The binder covers a mostly helical surface of a phage gp6-like head-tail connector protein from Hyphomicrobiales. Acidic side chains run along much of this surface, interrupted by small hydrophobic patches and an arginine.

Target sequence: MIVSFETSALRALCASLDAAERELGADDARSLNTILSDIEALDTANEFLELAMDDARVLSSNAIEVAVGREHRAILVPVGVRYRIQPDGSPDWSTVRYLKLTALPPRR

Starting minibinder, 75 residues: NPAGAGGAAGYNLNEAEFERWKRFRKLVLRAIFKYRFPSARALREYVEADPEIAALKREFPDDFEEIVGRFERSQ

This is the structural model for those sequences.
Amino acid sequence: MIVSFETSALRALCASLDAAERELGADDARSLNTILSDIEALDTANEFLELAMDDARVLSSNAIEVAVGREHRAILVPVGVRYRIQPDGSPDWSTVRYLKLTALPPRR
Amino acid sequence: NPAGAGGAAGYNLNEAEFERWKRFRKLVLRAIFKYRFPSARALREYVEADPEIAALKREFPDDFEEIVGRFERSQ
Repeated sequence: MIVSFETSALRALCASLDAAERELGADDARSLNTILSDIEALDTANEFLELAMDDARVLSSNAIEVAVGREHRAILVPVGVRYRIQPDGSPDWSTVRYLKLTALPPRR
Repeated sequence: NPAGAGGAAGYNLNEAEFERWKRFRKLVLRAIFKYRFPSARALREYVEADPEIAALKREFPDDFEEIVGRFERSQ
């Protein structure tokens, strides 16, 4: 899949392991890099949800929340106009091929 | 990861090692979702039968066992 970034600051953070380590700590930065690499390897957001298992969930806002190591989480939203919306208003995640990273908040 | 050596395994990678690491994870994950193996044994047999994937597995064994562990839990 393709991952875009809400801000240039997020893009810069994810493009440099050193920057990610300074911001998130070493373990969480490696977790983020693994998550982004695995998303790139997969074809759909549903495949990512299957891979991530209990580490990820769909929020009521129709965003994906995924654990980033022990102390952070990543918020990913479906983007583009080429994915299907189900009758209940939720995305058909098997048709989502583009995600945007919007935030890296601490774990709740 | 109870063995937690500060999470250092595989993360002193140079650029070439990093690209091999990405390629390894990609090859294994794509195979899992393409072939939908009936068991972890079938996945391991597939990996050992491909010389490129087998060599990458020897370089990144902890990454492979992480992926296999997720696959087994999804069964």

Every structure and outcome here is a computed prediction, not an experimental result.

The binder's first helix supplies most of the starting contacts, helped by the preceding loop and the fourth helix. Each variant is made from the best design so far, and its swaps carry forward only if it improves on that design.

Swapping F33V into the binder worsens predicted binding. In the first helix, F33 rests against the target's L42, E47, E50 and L51. Valine reaches only E47 and L51, and the binder shifts, which suggests that a short hydrophobic side chain cannot fill this patch.

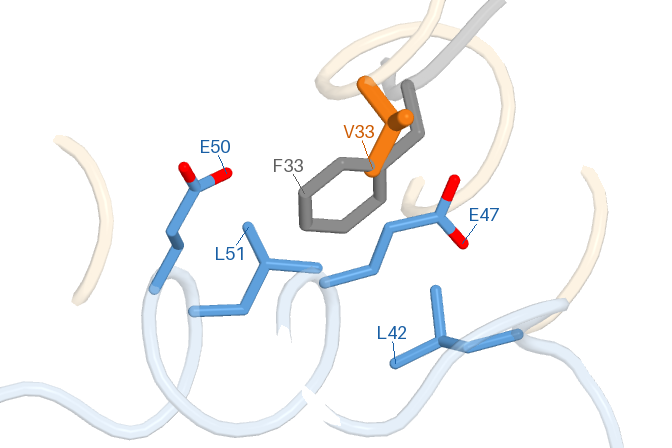
Binder F33V, with the old side chain in gray, the new one in orange and target L42, E47, E50 and L51 in blue. The close-ups each come from a single predicted structure, whose polar contacts are dashed; the text counts only contacts that most of the models share.

With K22E, modelled binding deteriorates. The first-helix lysine forms a salt bridge with target E40, whereas the glutamate variant has no reliable placement. Replacing an attractive charge pair with a repulsive one is the likely cause.

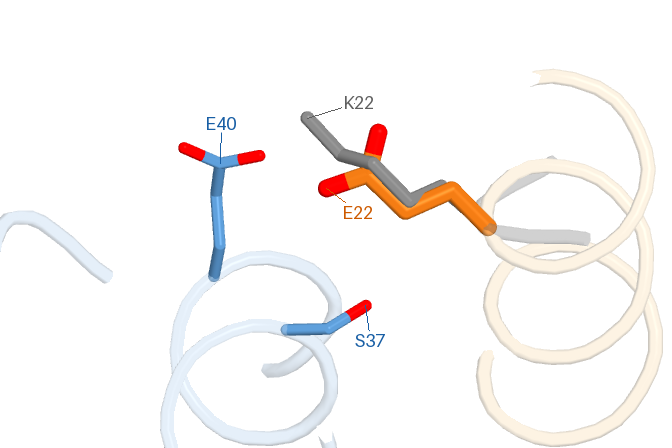
Binder K22E beside target S37 and E40.

Versus the best design so far, the variant combining E45R and R70M is predicted to bind about equally well. Binder position 45, in the second helix, makes no lasting target contact with either side chain. In the fourth helix, R70 hydrogen-bonds to the backbone of target L51 and A52 and pairs with D55, while methionine simply leans on L51. The binder shifts and its R73 gains a salt bridge to target D54, possibly compensating.

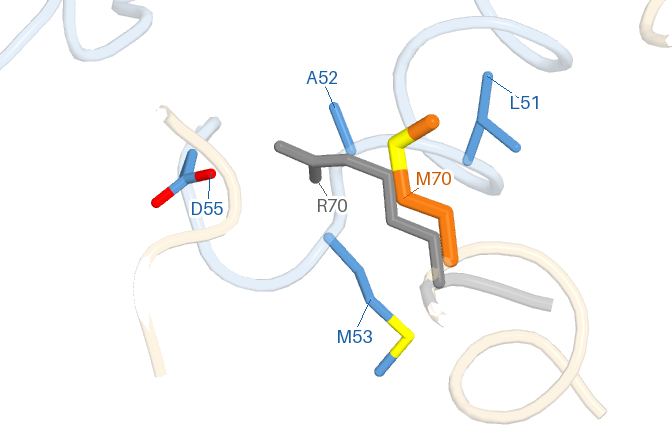
Binder R70M near target L51, A52, M53 and D55.

For G7Q together with F33K, the predicted verdict is much worse binding. Beforehand, the backbone of binder G7 hydrogen-bonds to target R30, and binder F33 covers the leucine patch at target L42 and L51. Afterward, the binder cannot be placed with confidence. A charge on that patch could be costly, as could losing a flexible loop glycine, and this variant cannot separate the two.

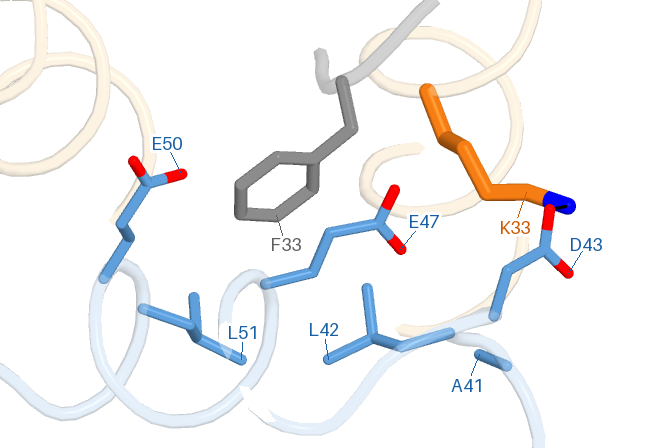
Binder F33K among target A41, L42, D43, E47, E50 and L51.

With R70M alone, computed binding holds steady. Methionine again trades the arginine's polar bonds for contact with target L51, while binder R73 moves from target M53 to D54. The arginine's bonds appear replaceable, but with no gain the swap is left behind.

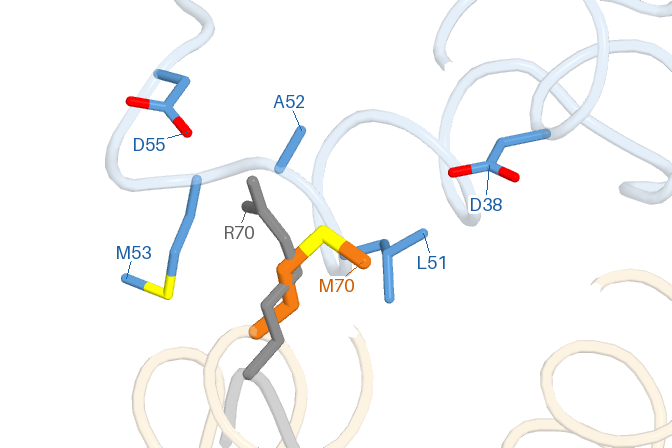
Binder R70M with target D38, L51, A52, M53 and D55.

Against the best design so far, the F33H variant is expected to bind far more weakly, and its position on the target is uncertain. Histidine keeps a ring, but a smaller, more polar one, probably a poor substitute for phenylalanine against target L42 and L51.

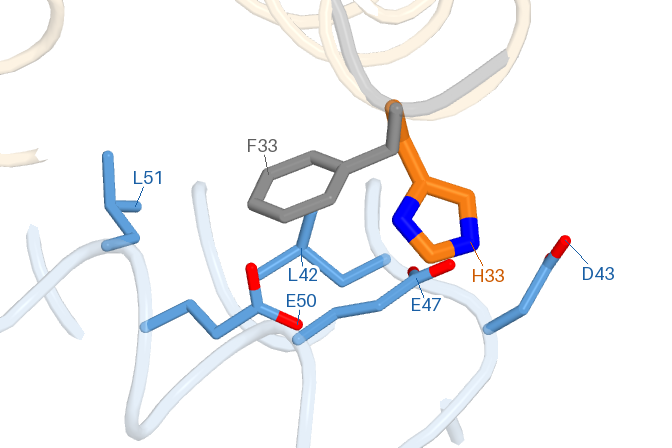
Binder F33H, laid onto the earlier design's pose, near target L42, D43, E47, E50 and L51.

Swapping in F33R makes predicted binding much worse. Target E47 and E50 might seem to invite a positive charge, yet no dependable arrangement emerges. The phenylalanine's nonpolar contact with the neighboring leucines seems to matter more than the chance of a salt bridge.

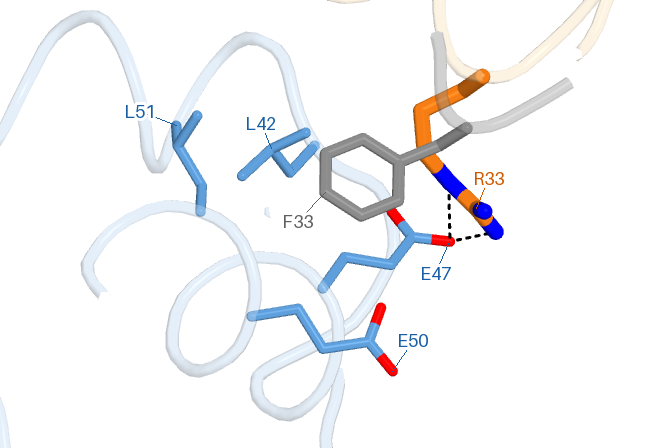
Binder F33R facing target L42, E47, E50 and L51.

With R25W, modelled binding deteriorates sharply. Binder R25 reaches from the first helix to form a salt bridge with target D38. Tryptophan removes the charge and adds a rigid, bulky ring, either of which may explain why this variant has no clear placement.

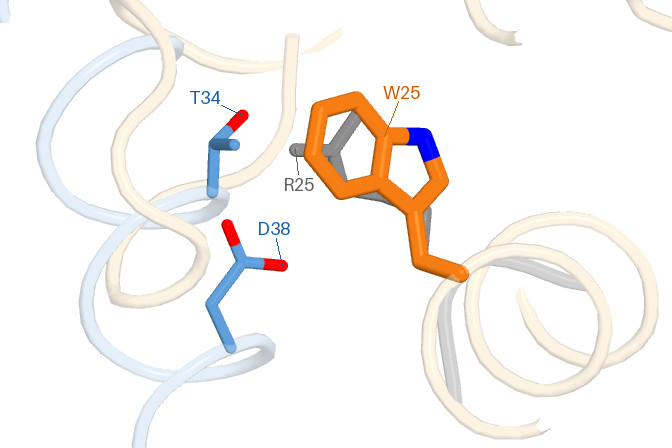
Binder R25W, laid onto the earlier design's pose, beside target T34 and D38.

Compared with the best design so far, the L29F variant is predicted to be a far weaker binder. The first-helix leucine nestles against target D38 and L51, and with phenylalanine the docking becomes uncertain. Both are hydrophobic, so the ring is presumably too large or awkwardly shaped for the space.

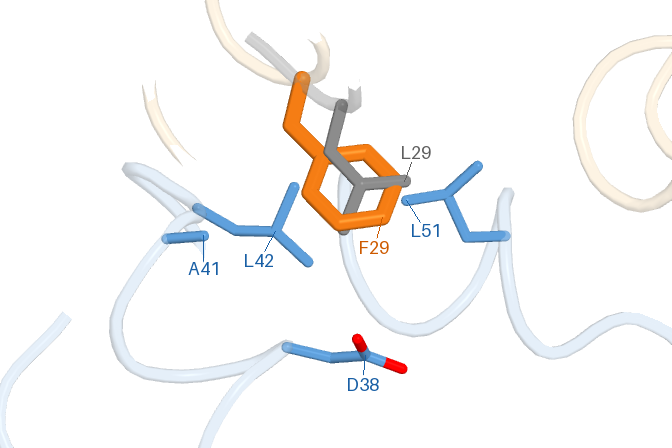
Binder L29F among target D38, A41, L42 and L51.

For R25K, the computed verdict is worse binding. Lysine keeps the salt bridge to target D38 and adds hydrogen bonds to S37 and the backbone of T34. However, the binder shifts: its W21 leaves target T34, and its R70 loses the backbone bonds to target L51 and A52 while gaining a salt bridge to D38. Charge alone seems insufficient here, and arginine's reach and broad tip may help seat the helix.

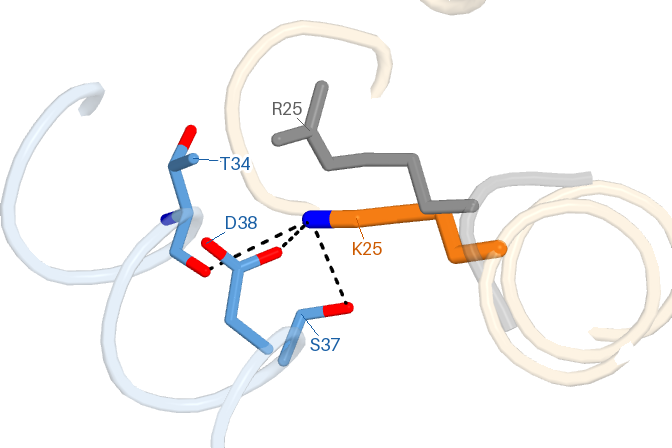
Binder R25K beside target T34, S37 and D38.

With Y11W, predicted binding improves. In the loop before the first helix, tyrosine touches only target R30. Tryptophan spans target R30 and N33, and binder R25 also comes against target T34. Broader coverage plausibly explains the gain, and this variant becomes the best design so far.

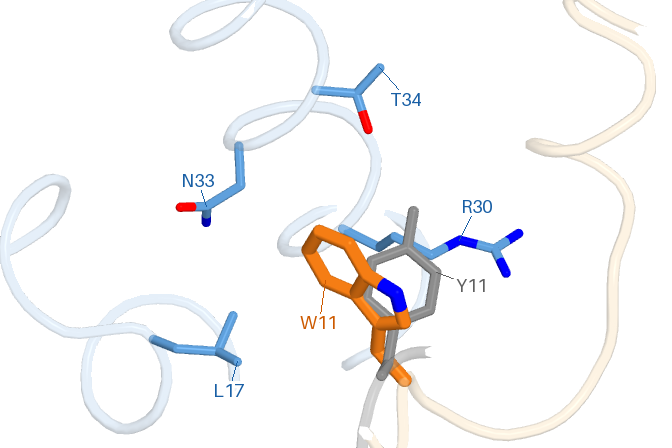
Binder Y11W near target L17, R30, N33 and T34.

Versus that design, the W11F variant is predicted to be the stronger binder, and it carries forward. Phenylalanine keeps the contacts with target R30 and N33, while the binder shifts and its A9 meets target L17. The smaller ring may let the loop settle more favorably.

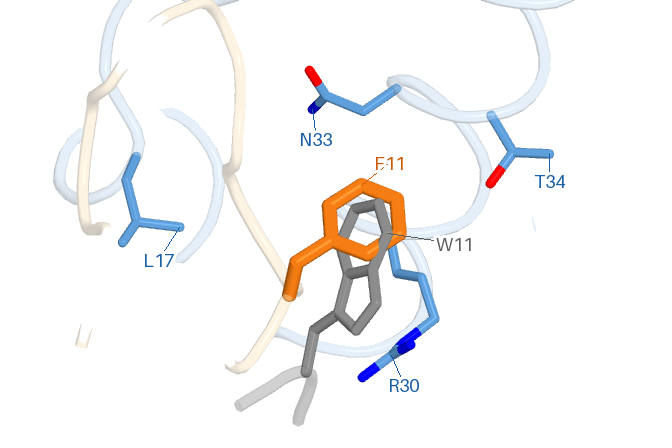
Binder W11F near target L17, R30, N33 and T34.

Combining G7T and F33A makes computed binding much worse. By this stage, binder position 7 has no stable target contact as either glycine or threonine. Alanine at binder position 33 retains target E47 but loses L42, E50 and L51. That loss is the likelier cause, given the single swaps at this position, although an effect of G7T cannot be excluded.

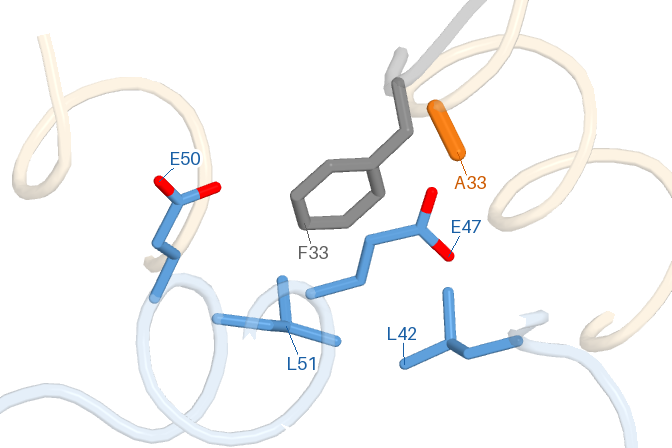
Binder F33A facing target L42, E47, E50 and L51.

With L29S, predicted binding falls steeply, and the binder finds no convincing placement. Small, polar serine probably cannot replace the leucine's close fit against target D38 and L51.

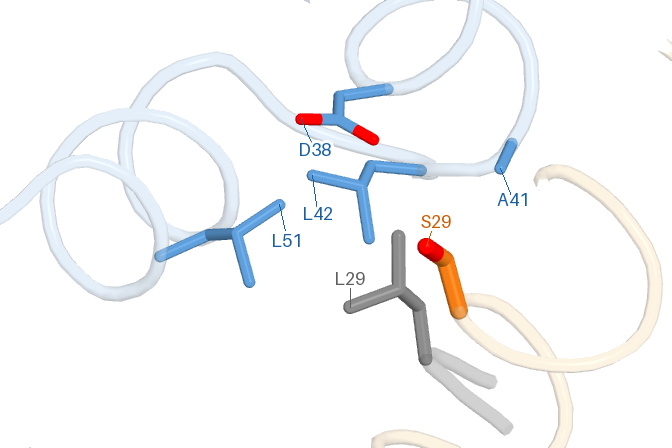
Binder L29S among target D38, A41, L42 and L51.

Against the best design so far, the L29G variant is expected to bind far more weakly, again with uncertain docking. Glycine removes the side chain altogether and may also loosen the helix. Taken with phenylalanine and serine, it suggests that this position needs both leucine's size and its nonpolar character.

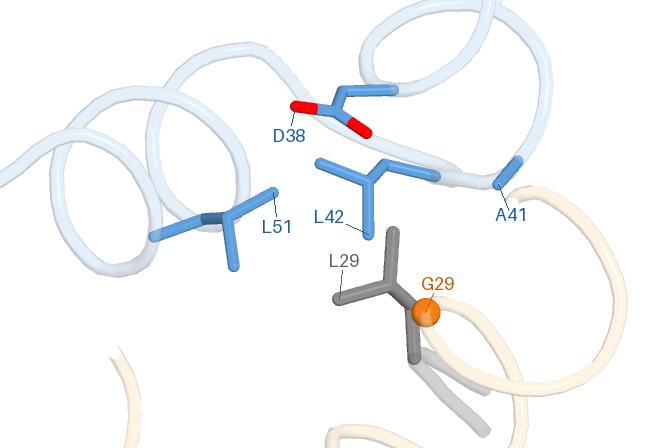
Binder L29G among target D38, A41, L42 and L51.

For F11Y together with N12W, the predicted verdict is improved binding. Tyrosine keeps target R30, gives up N33, touches A26 and hydrogen-bonds to D27. Next to it in the loop, tryptophan lies against target L17 and R30, where asparagine had no lasting contact. Binder W21 also picks up target N33. The two loop rings appear to cover more of the surface around the target's arginine, and both swaps carry forward.

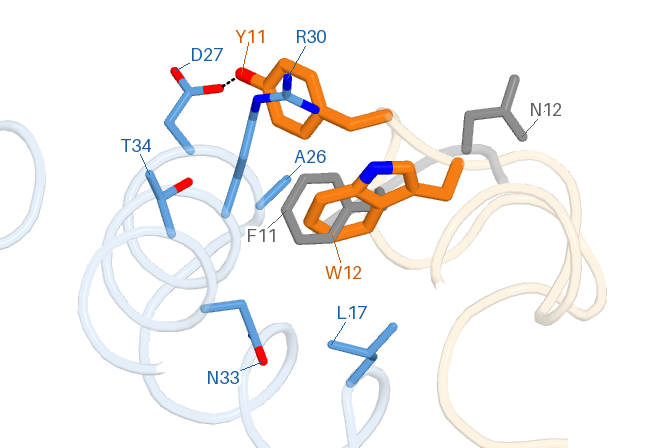
Binder F11Y and N12W with target L17, A26, D27, R30, N33 and T34.

With R70M on this new background, modelled binding holds steady. Contact with target L51 once more replaces the arginine's hydrogen bonds and salt bridge. As the binder shifts, its Y11 gains target L17, while its K22 and R73 lose target S37 and M53, respectively. The changes seem to balance, and the best design so far keeps its arginine.

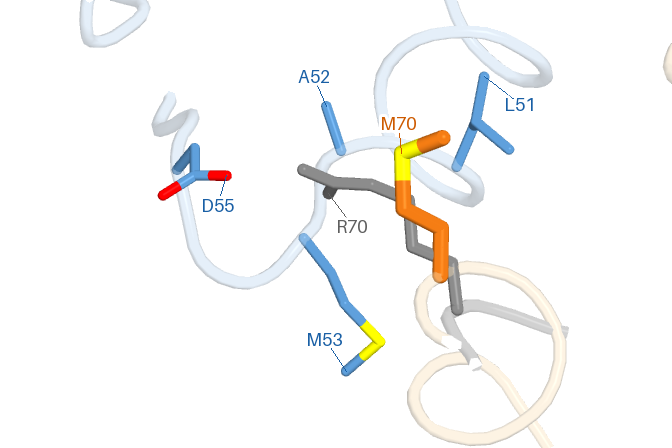
Binder R70M near target L51, A52, M53 and D55.

Versus the best design so far, the variant pairing A3Y with K22E is predicted to be the weaker binder. Near the binder's N-terminus, A3 has no regular partner. In a shifted pose, tyrosine touches target I35, F48, D55 and V66 and hydrogen-bonds to D38, with its backbone bonding to S31, V68 and G69. Meanwhile, binder K22 had rested on target S37, which glutamate only grazes. Since K22E was unfavorable alone, it may outweigh anything the tyrosine adds. Extensive new contacts do not guarantee a better design.

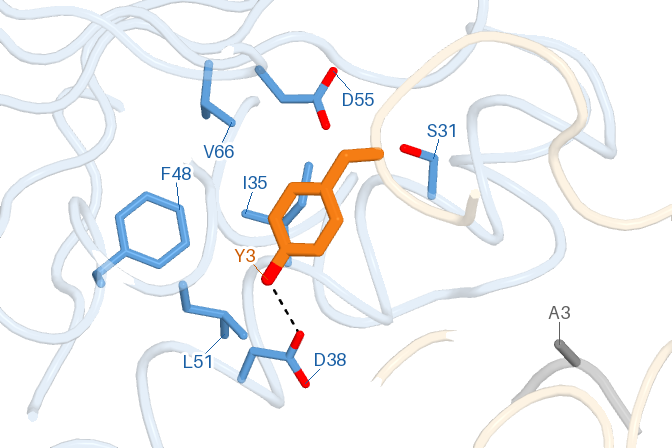
Binder A3Y, with the old binder laid onto the new pose, among target S31, I35, D38, F48, L51, D55 and V66.

Swapping in F33M and D63P together worsens predicted binding. At binder position 33, methionine keeps target L42 and E47 and exchanges E50 for L51. Proline removes the salt bridge from binder D63 to target R30 and may distort the fourth helix. The binder shifts, its W12 and W21 lose contacts, and its E15 approaches the like-charged target D18. Either swap could be responsible.

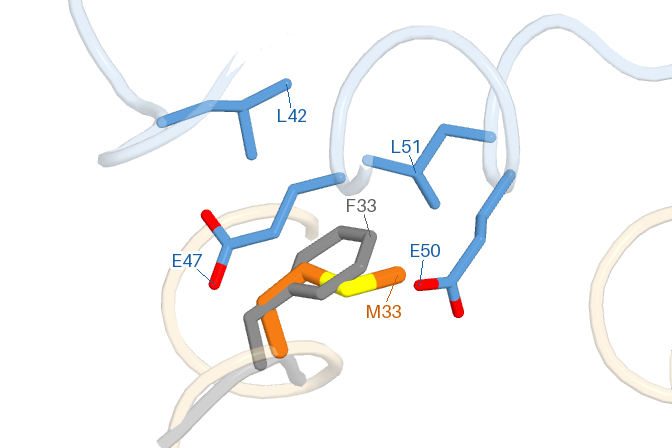
Binder F33M facing target L42, E47, E50 and L51.

The best design overall is the one produced by F11Y with N12W: NPAGAGGAAGYWLNEAEFERWKRFRKLVLRAIFKYRFPSARALREYVEADPEIAALKREFPDDFEEIVGRFERSQ

It has a confidently modelled interface and is predicted to bind far better than the start. Because binder position 11 has returned to tyrosine, N12W is the only net change, so the gain over the start belongs to that swap.

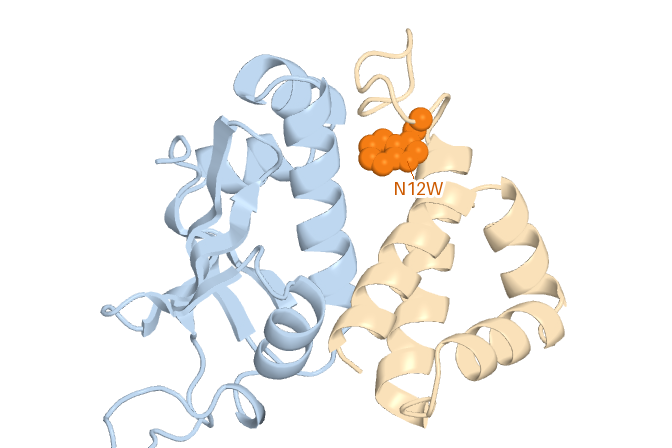
The whole final complex, with the target in pale blue, the binder in pale orange and side chains that differ from the start as orange spheres.

For this target, the predictions favor a first helix with phenylalanine at binder position 33 over the leucine patch, a snug leucine at 29, arginine at 25 facing target D38, and lysine rather than glutamate at 22. In the preceding loop they favor aromatic rings around target L17 and R30, especially tryptophan at binder position 12 beside tyrosine at 11. When position 12 is asparagine, phenylalanine does best among the rings tried at 11. Binder position 70 accepts arginine or methionine about equally. The predictions argue against small, polar or charged side chains at binder position 33, a larger ring or a much smaller residue at 29, and tryptophan or even the similarly charged lysine at 25.